Scientist: This site on a GyrI-like small molecule binding domain protein from Actinomycetes mixes arginines, acidic side chains and hydrophobic groups. How does a 65-residue minibinder satisfy them all?

The target sequence is: MEAGVEIFEGPAIVFSPERHCLGIRTITPFRGMFAVRDVLMDELYTWLGDRDIDFGHTFFRLHVIDMAGPMDVEVGVVTEKPFEGDTRVRAGVLPAGKYASLTYANHGRRANRTLVEWVRSNNLTFDSREETAGDYFACRYEAYLTDPRSERMKTRWRIELSIRLADEASADSPGRP

The starting binder is: DDDDDDDEEDDDDEFIFRMLKILKKLIEIVEEIMKRNGDSEELRKILQNLKKKRNYYKQQYYGYI

Colleague: It begins with an acidic N-terminal loop, two helices and a short tail. Binder Phe17, Leu20, Tyr61 and Tyr64 gather around target Met67, while charged residues form salt bridges. The structures and binding outcomes we discuss all come from computation, with nothing measured.

Scientist: The first round mutates the binder with Glu9Gly, Lys24Thr and Asn55Phe. What happens?

Colleague: Predicted affinity falls. The first two mutations remove the charges that pair with target Arg31 and Asp66, and the third puts a ring near target Glu130 on the second helix. The model cannot place this variant reliably, so its contacts and the blame stay uncertain.

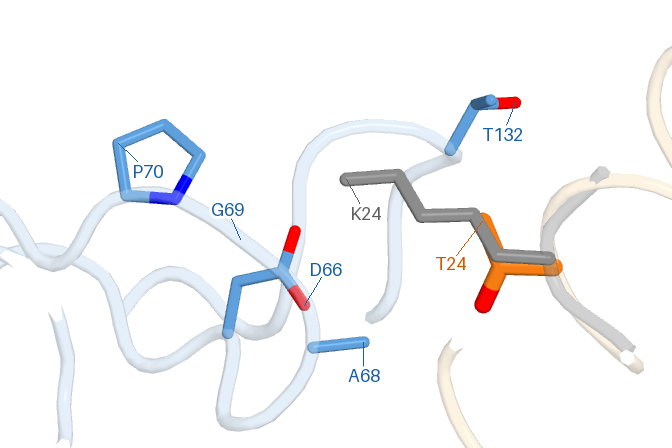
Lys24Thr overlaid on the earlier pose near target Asp66 and Ala68, with the old side chain gray, the new one orange and target residues blue. Each close-up shows one of several predicted models, with close polar atoms joined by dashes; some don't hold up in repeat predictions, and the text doesn't count them.

Scientist: What about Asp7Phe, Leu20Ala and Tyr61His?

Colleague: They come out behind in the prediction, with no dependable pose. Originally, loop residue Asp7 touches target Arg109, Leu20 meets target Met67, and Tyr61 covers target Phe30 and Met67. Shrinking those helix side chains may weaken hydrophobic contact, but the effects cannot be separated.

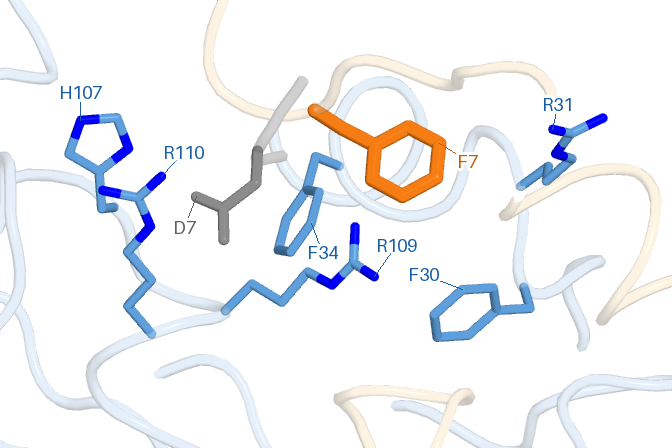
Asp7Phe overlaid on the earlier pose near target Phe34 and Arg109.

Scientist: And Asp2Glu alone?

Colleague: Predicted affinity holds about level. This loop position goes from no steady contact to brushing target Thr155, with its charge unchanged. Elsewhere, binder Asp6 reaches target Arg109, and binder Tyr64 loses a backbone hydrogen bond to target Arg140.

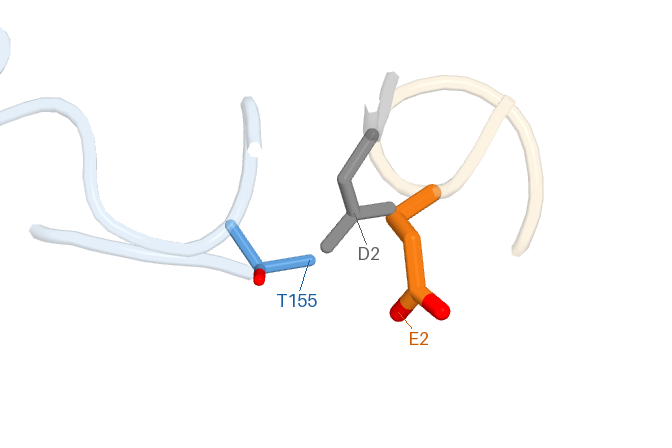
Asp2Glu near target Thr155, with the old binder overlaid on the new pose.

Scientist: How do Asp4Ser, Lys24Tyr and Gly63Tyr fare?

Colleague: The variant is less likely to bind, by the model, and its placement is uncertain. In the starting design, Asp4 touches target Lys154, Lys24 pairs with target Asp66, and Gly63 makes a backbone hydrogen bond to target Arg140. Losing the salt bridge could matter, as could restricting the tail by replacing glycine.

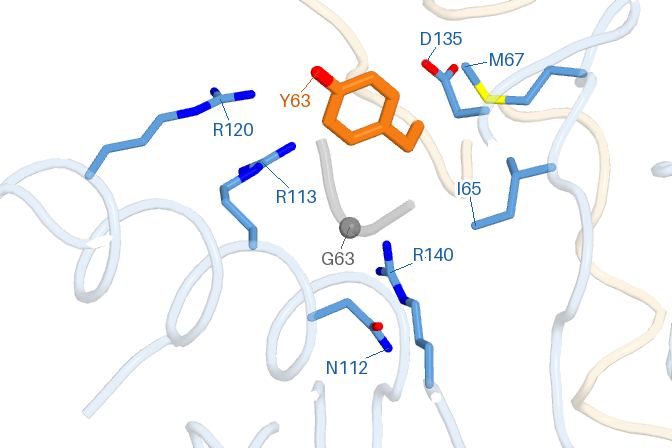
Gly63Tyr overlaid on the earlier pose near target Arg113 and Arg140.

Scientist: What does Asp1Asn do?

Colleague: The prediction hardly moves. The terminal aspartate sits near the like charge of target Asp38, while the neutral asparagine grazes target Arg152. The tail's backbone bond to target Arg140 also shifts from Tyr64 to Ile65. Removing that possible repulsion brings no evident benefit.

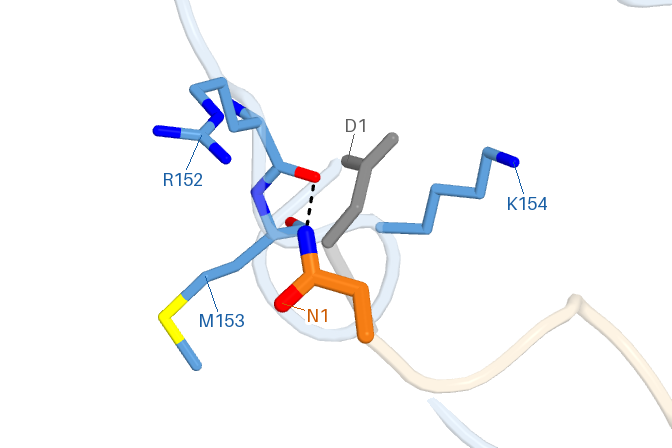
Asp1Asn near target Arg152, with the old binder overlaid on the new pose.

Scientist: And Asp3Glu?

Colleague: It comes out about even in the prediction. This loop residue leaves the neighborhood of target Asp38 and rests against target Thr155, while binder Tyr64 loses touch with target Phe30 and Arg140. These changes may offset each other. The starting design remains the running best.

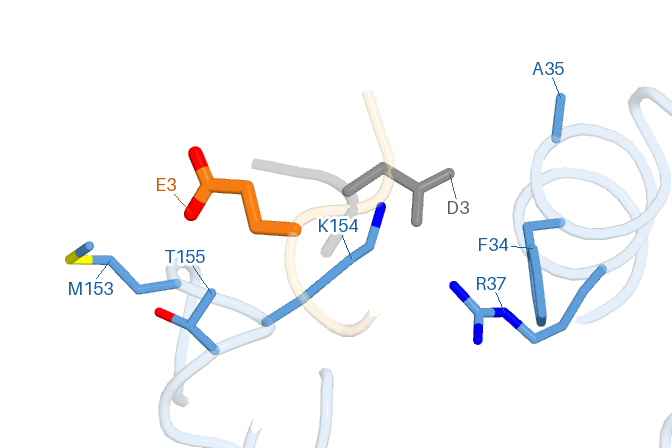
Asp3Glu near target Lys154 and Thr155.

Scientist: What follows from Glu8Met, Arg54Glu and Lys58Glu?

Colleague: Predicted affinity falls, and no reliable pose emerges. Glu8 only skims target Arg109 to begin with, but on the second helix Arg54 pairs with target Glu130, and Lys58 with Glu130 and Asp135. Reversing both charges sets acid against acid, a plausible but unisolated cause.

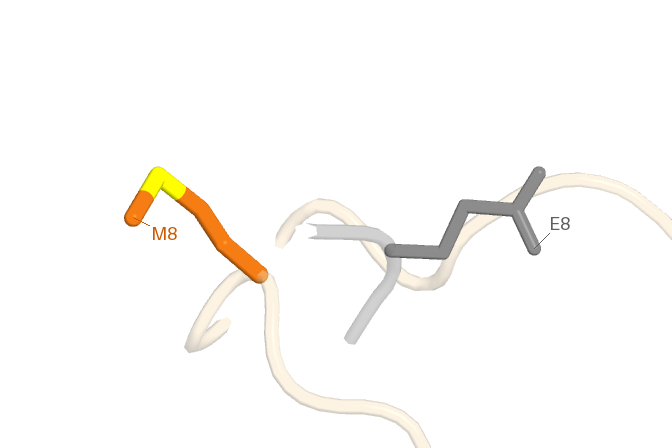
Glu8Met overlaid on the earlier pose, with no target residue close enough to draw.

Scientist: What about Asn55Arg?

Colleague: It comes out far ahead in the prediction and becomes the running best. Asparagine on the second helix scarcely reaches target Glu130, whereas the longer, positive arginine forms a salt bridge with it. Binder Arg54 switches from Glu130 to target Asp66, and Ile27 and Glu31 on the first helix now meet target Thr132. The added charge probably lets the binder engage more of this acidic region.

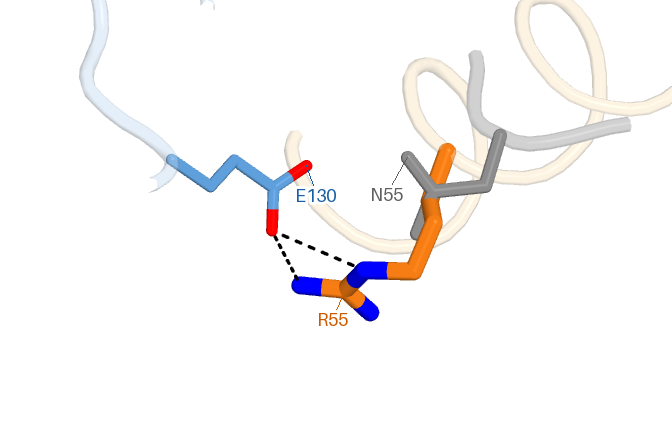
Asn55Arg with target Glu130.

Scientist: With Arg55 carried forward, what does Glu9Phe do?

Colleague: Predicted affinity rises, making this the running best. The loop gives up its salt bridge to target Arg31, and the new ring lies against both Arg31 and target Phe30. An aromatic face suits another ring as well as arginine's flat guanidinium group, and may be worth more here than an exposed ion pair.

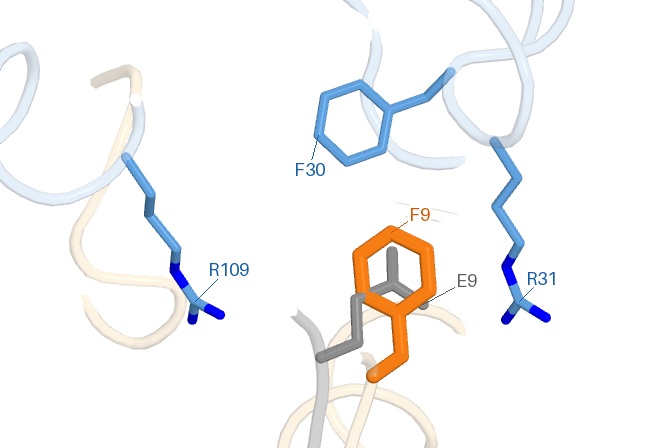
Glu9Phe with target Phe30, Arg31 and Arg109.

Scientist: On that design, how do Asp2Glu, Gln59Arg and Tyr61Phe compare?

Colleague: Predicted affinity is essentially unchanged, so they are not kept. Position 2 loses its faint contact with target Thr155, and Arg59 brings a like charge near target Arg120, which glutamine only brushes. Phe61 keeps tyrosine's contacts with target Phe30, Met67 and Arg109 but loses a backbone hydrogen bond to Arg109. The hydroxyl seems dispensable in this combination.

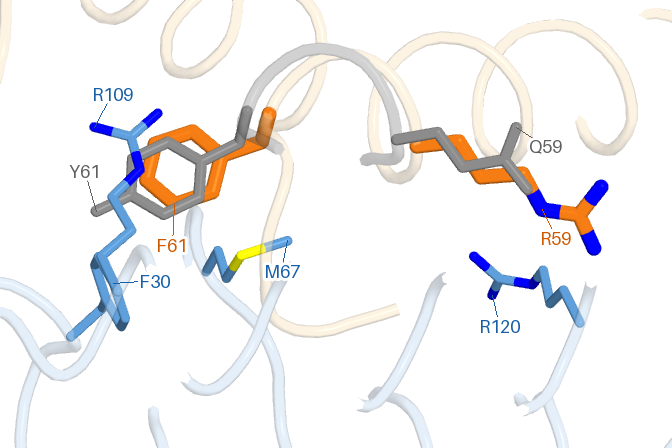
Tyr61Phe and Gln59Arg with target Phe30, Met67, Arg109 and Arg120.

Scientist: And Asp3His, Glu31Thr and Tyr64Phe?

Colleague: This variant comes out behind the running best in the prediction. His3 only grazes target Lys154, where aspartate rests. On the first helix, the shorter Thr31 loses glutamate's hydrogen bond to target Thr132. In the tail, Phe64 still holds target Arg140 but loses Phe30, Leu62 and Asn112. Those losses may outweigh a new salt bridge from binder Asp4 to target Arg37, though no single mutation can be blamed.

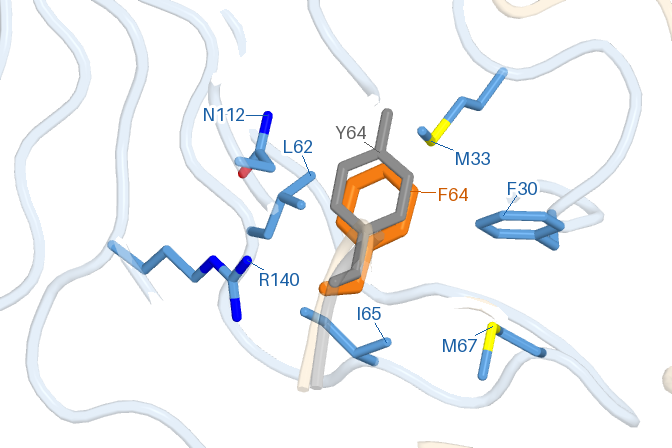
Tyr64Phe near target Phe30, Leu62, Asn112 and Arg140.

Scientist: What about Asp3Met?

Colleague: By the model, it is about as likely to bind, and it is not kept. Aspartate's contact with target Lys154 gives way to a slight touch on target Thr155. That suggests this loop position contributes little through its charge.

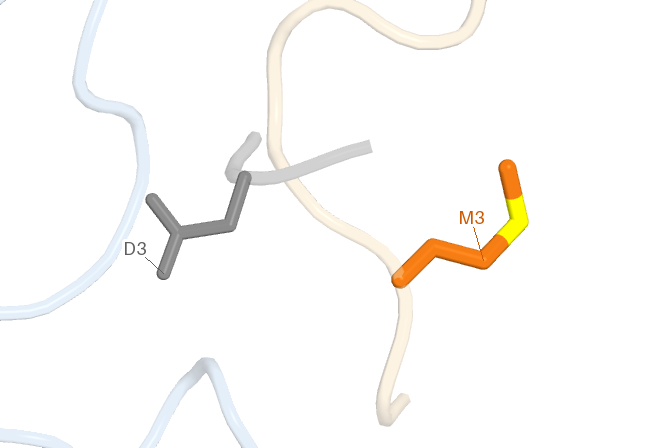
Asp3Met with the old binder overlaid on the new pose and no target residue close enough to draw.

Scientist: How do Asp1Asn, Asp3Ala and Tyr62Gly fare together?

Colleague: The variant is more likely to bind, by the model, and becomes the running best. Positions 1 and 3 let go of target Thr155 and Lys154. At the end of the second helix, Tyr62's contacts with target Arg113 and hydrogen bond to target Glu117 dwindle to a graze of Arg113. Meanwhile, binder Tyr61 and Gly63 gain backbone hydrogen bonds to target Arg113 and Arg140, and Asp4 pairs with target Arg37. Glycine may let the tail settle, but it is never tested alone.

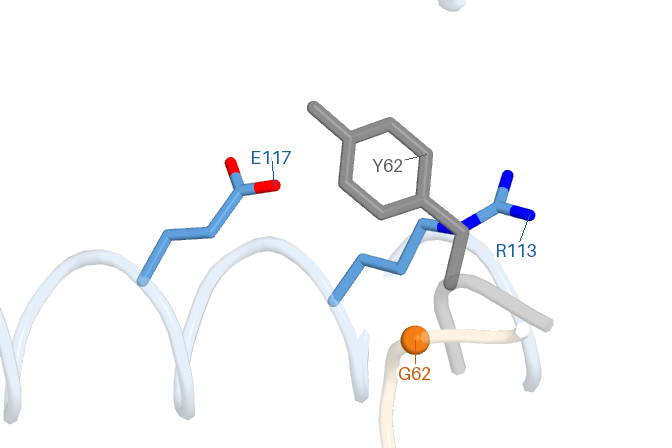
Tyr62Gly with target Arg113 and Glu117.

Scientist: Keeping those three, what does Lys58Ile do?

Colleague: Predicted affinity stays about the same, so lysine remains. Isoleucine keeps this helix position against target Met67 but loses the salt bridges to target Glu130 and Asp135. Binder Arg54 picks up both, which may explain why removing the charge is tolerated here.

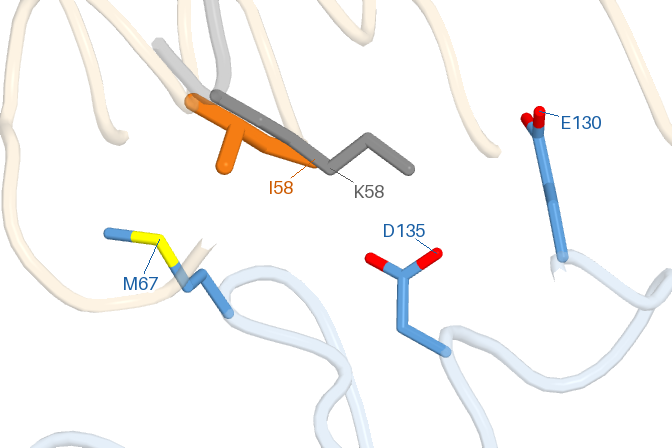
Lys58Ile with target Met67, Glu130 and Asp135.

Scientist: And Asp6Gln, Phe9Leu and Leu20Met?

Colleague: Predicted affinity falls. Gln6 keeps aspartate's contact with target Phe34, reaches Arg31 and hydrogen bonds to the backbone of Phe30. Met20 meets target Met67 just as leucine does. Leu9 keeps target Arg31 but loses Phe30, and binder Arg54 leaves target Asp66. Losing the ring could matter, but the mutations are not separated.

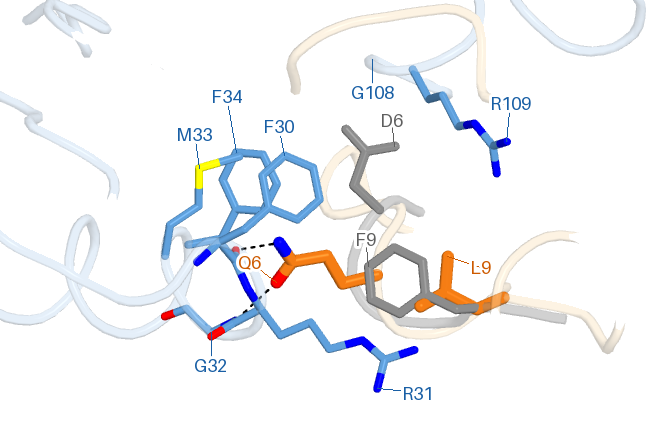
Asp6Gln and Phe9Leu near target Phe30, Arg31 and Phe34.

Scientist: Which design is best overall?

Colleague: The one carrying Asp1Asn, Asp3Ala, Glu9Phe, Asn55Arg and Tyr62Gly. It comes out far ahead of the start in the prediction, with a confidently modelled interface.

Its sequence is: NDADDDDEFDDDDEFIFRMLKILKKLIEIVEEIMKRNGDSEELRKILQNLKKKRRYYKQQYGGYI

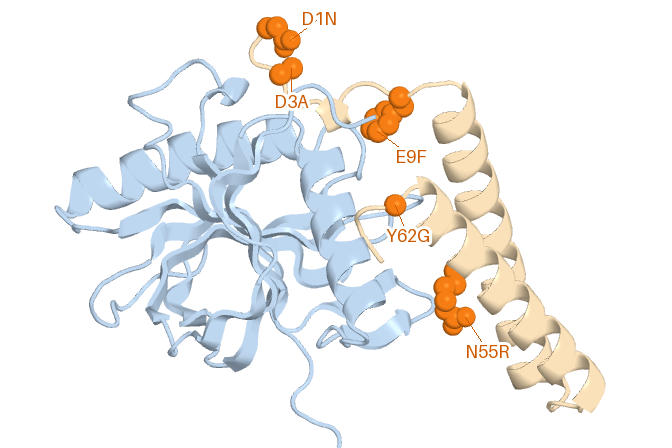
The final complex, with the target pale blue, the binder pale orange and the side chains that differ from the start as orange spheres.

Scientist: So what does this target want from a binder?

Colleague: The predictions favor positive side chains facing target Asp66, Glu130 and Asp135. Binder Arg55 has the clearest support, accompanied by Lys24, Arg54 and Lys58, though the last can give up its charge. They also favor a ring at binder position 9 against target Phe30 and Arg31. Binder Phe17, Leu20 and Tyr61 supply hydrophobic surface around target Met67, and Tyr64 meets target Phe30 and Leu62.

Around that center, acidic binder residues Asp4, Asp13 and Glu14 pair with target Arg37, Arg109 and Arg31. Binder Glu31 hydrogen bonds to target Thr132, and the tail's backbone meets target Arg140, with glycines at 62 and 63. Single mutations at the first three positions make little predicted difference.

The warnings rest on combined mutations, so they are tentative. The predictions disfavor acids at binder positions 54 and 58, smaller side chains at 20 and 61, loss of Lys24's charge, and a bulky residue at 63.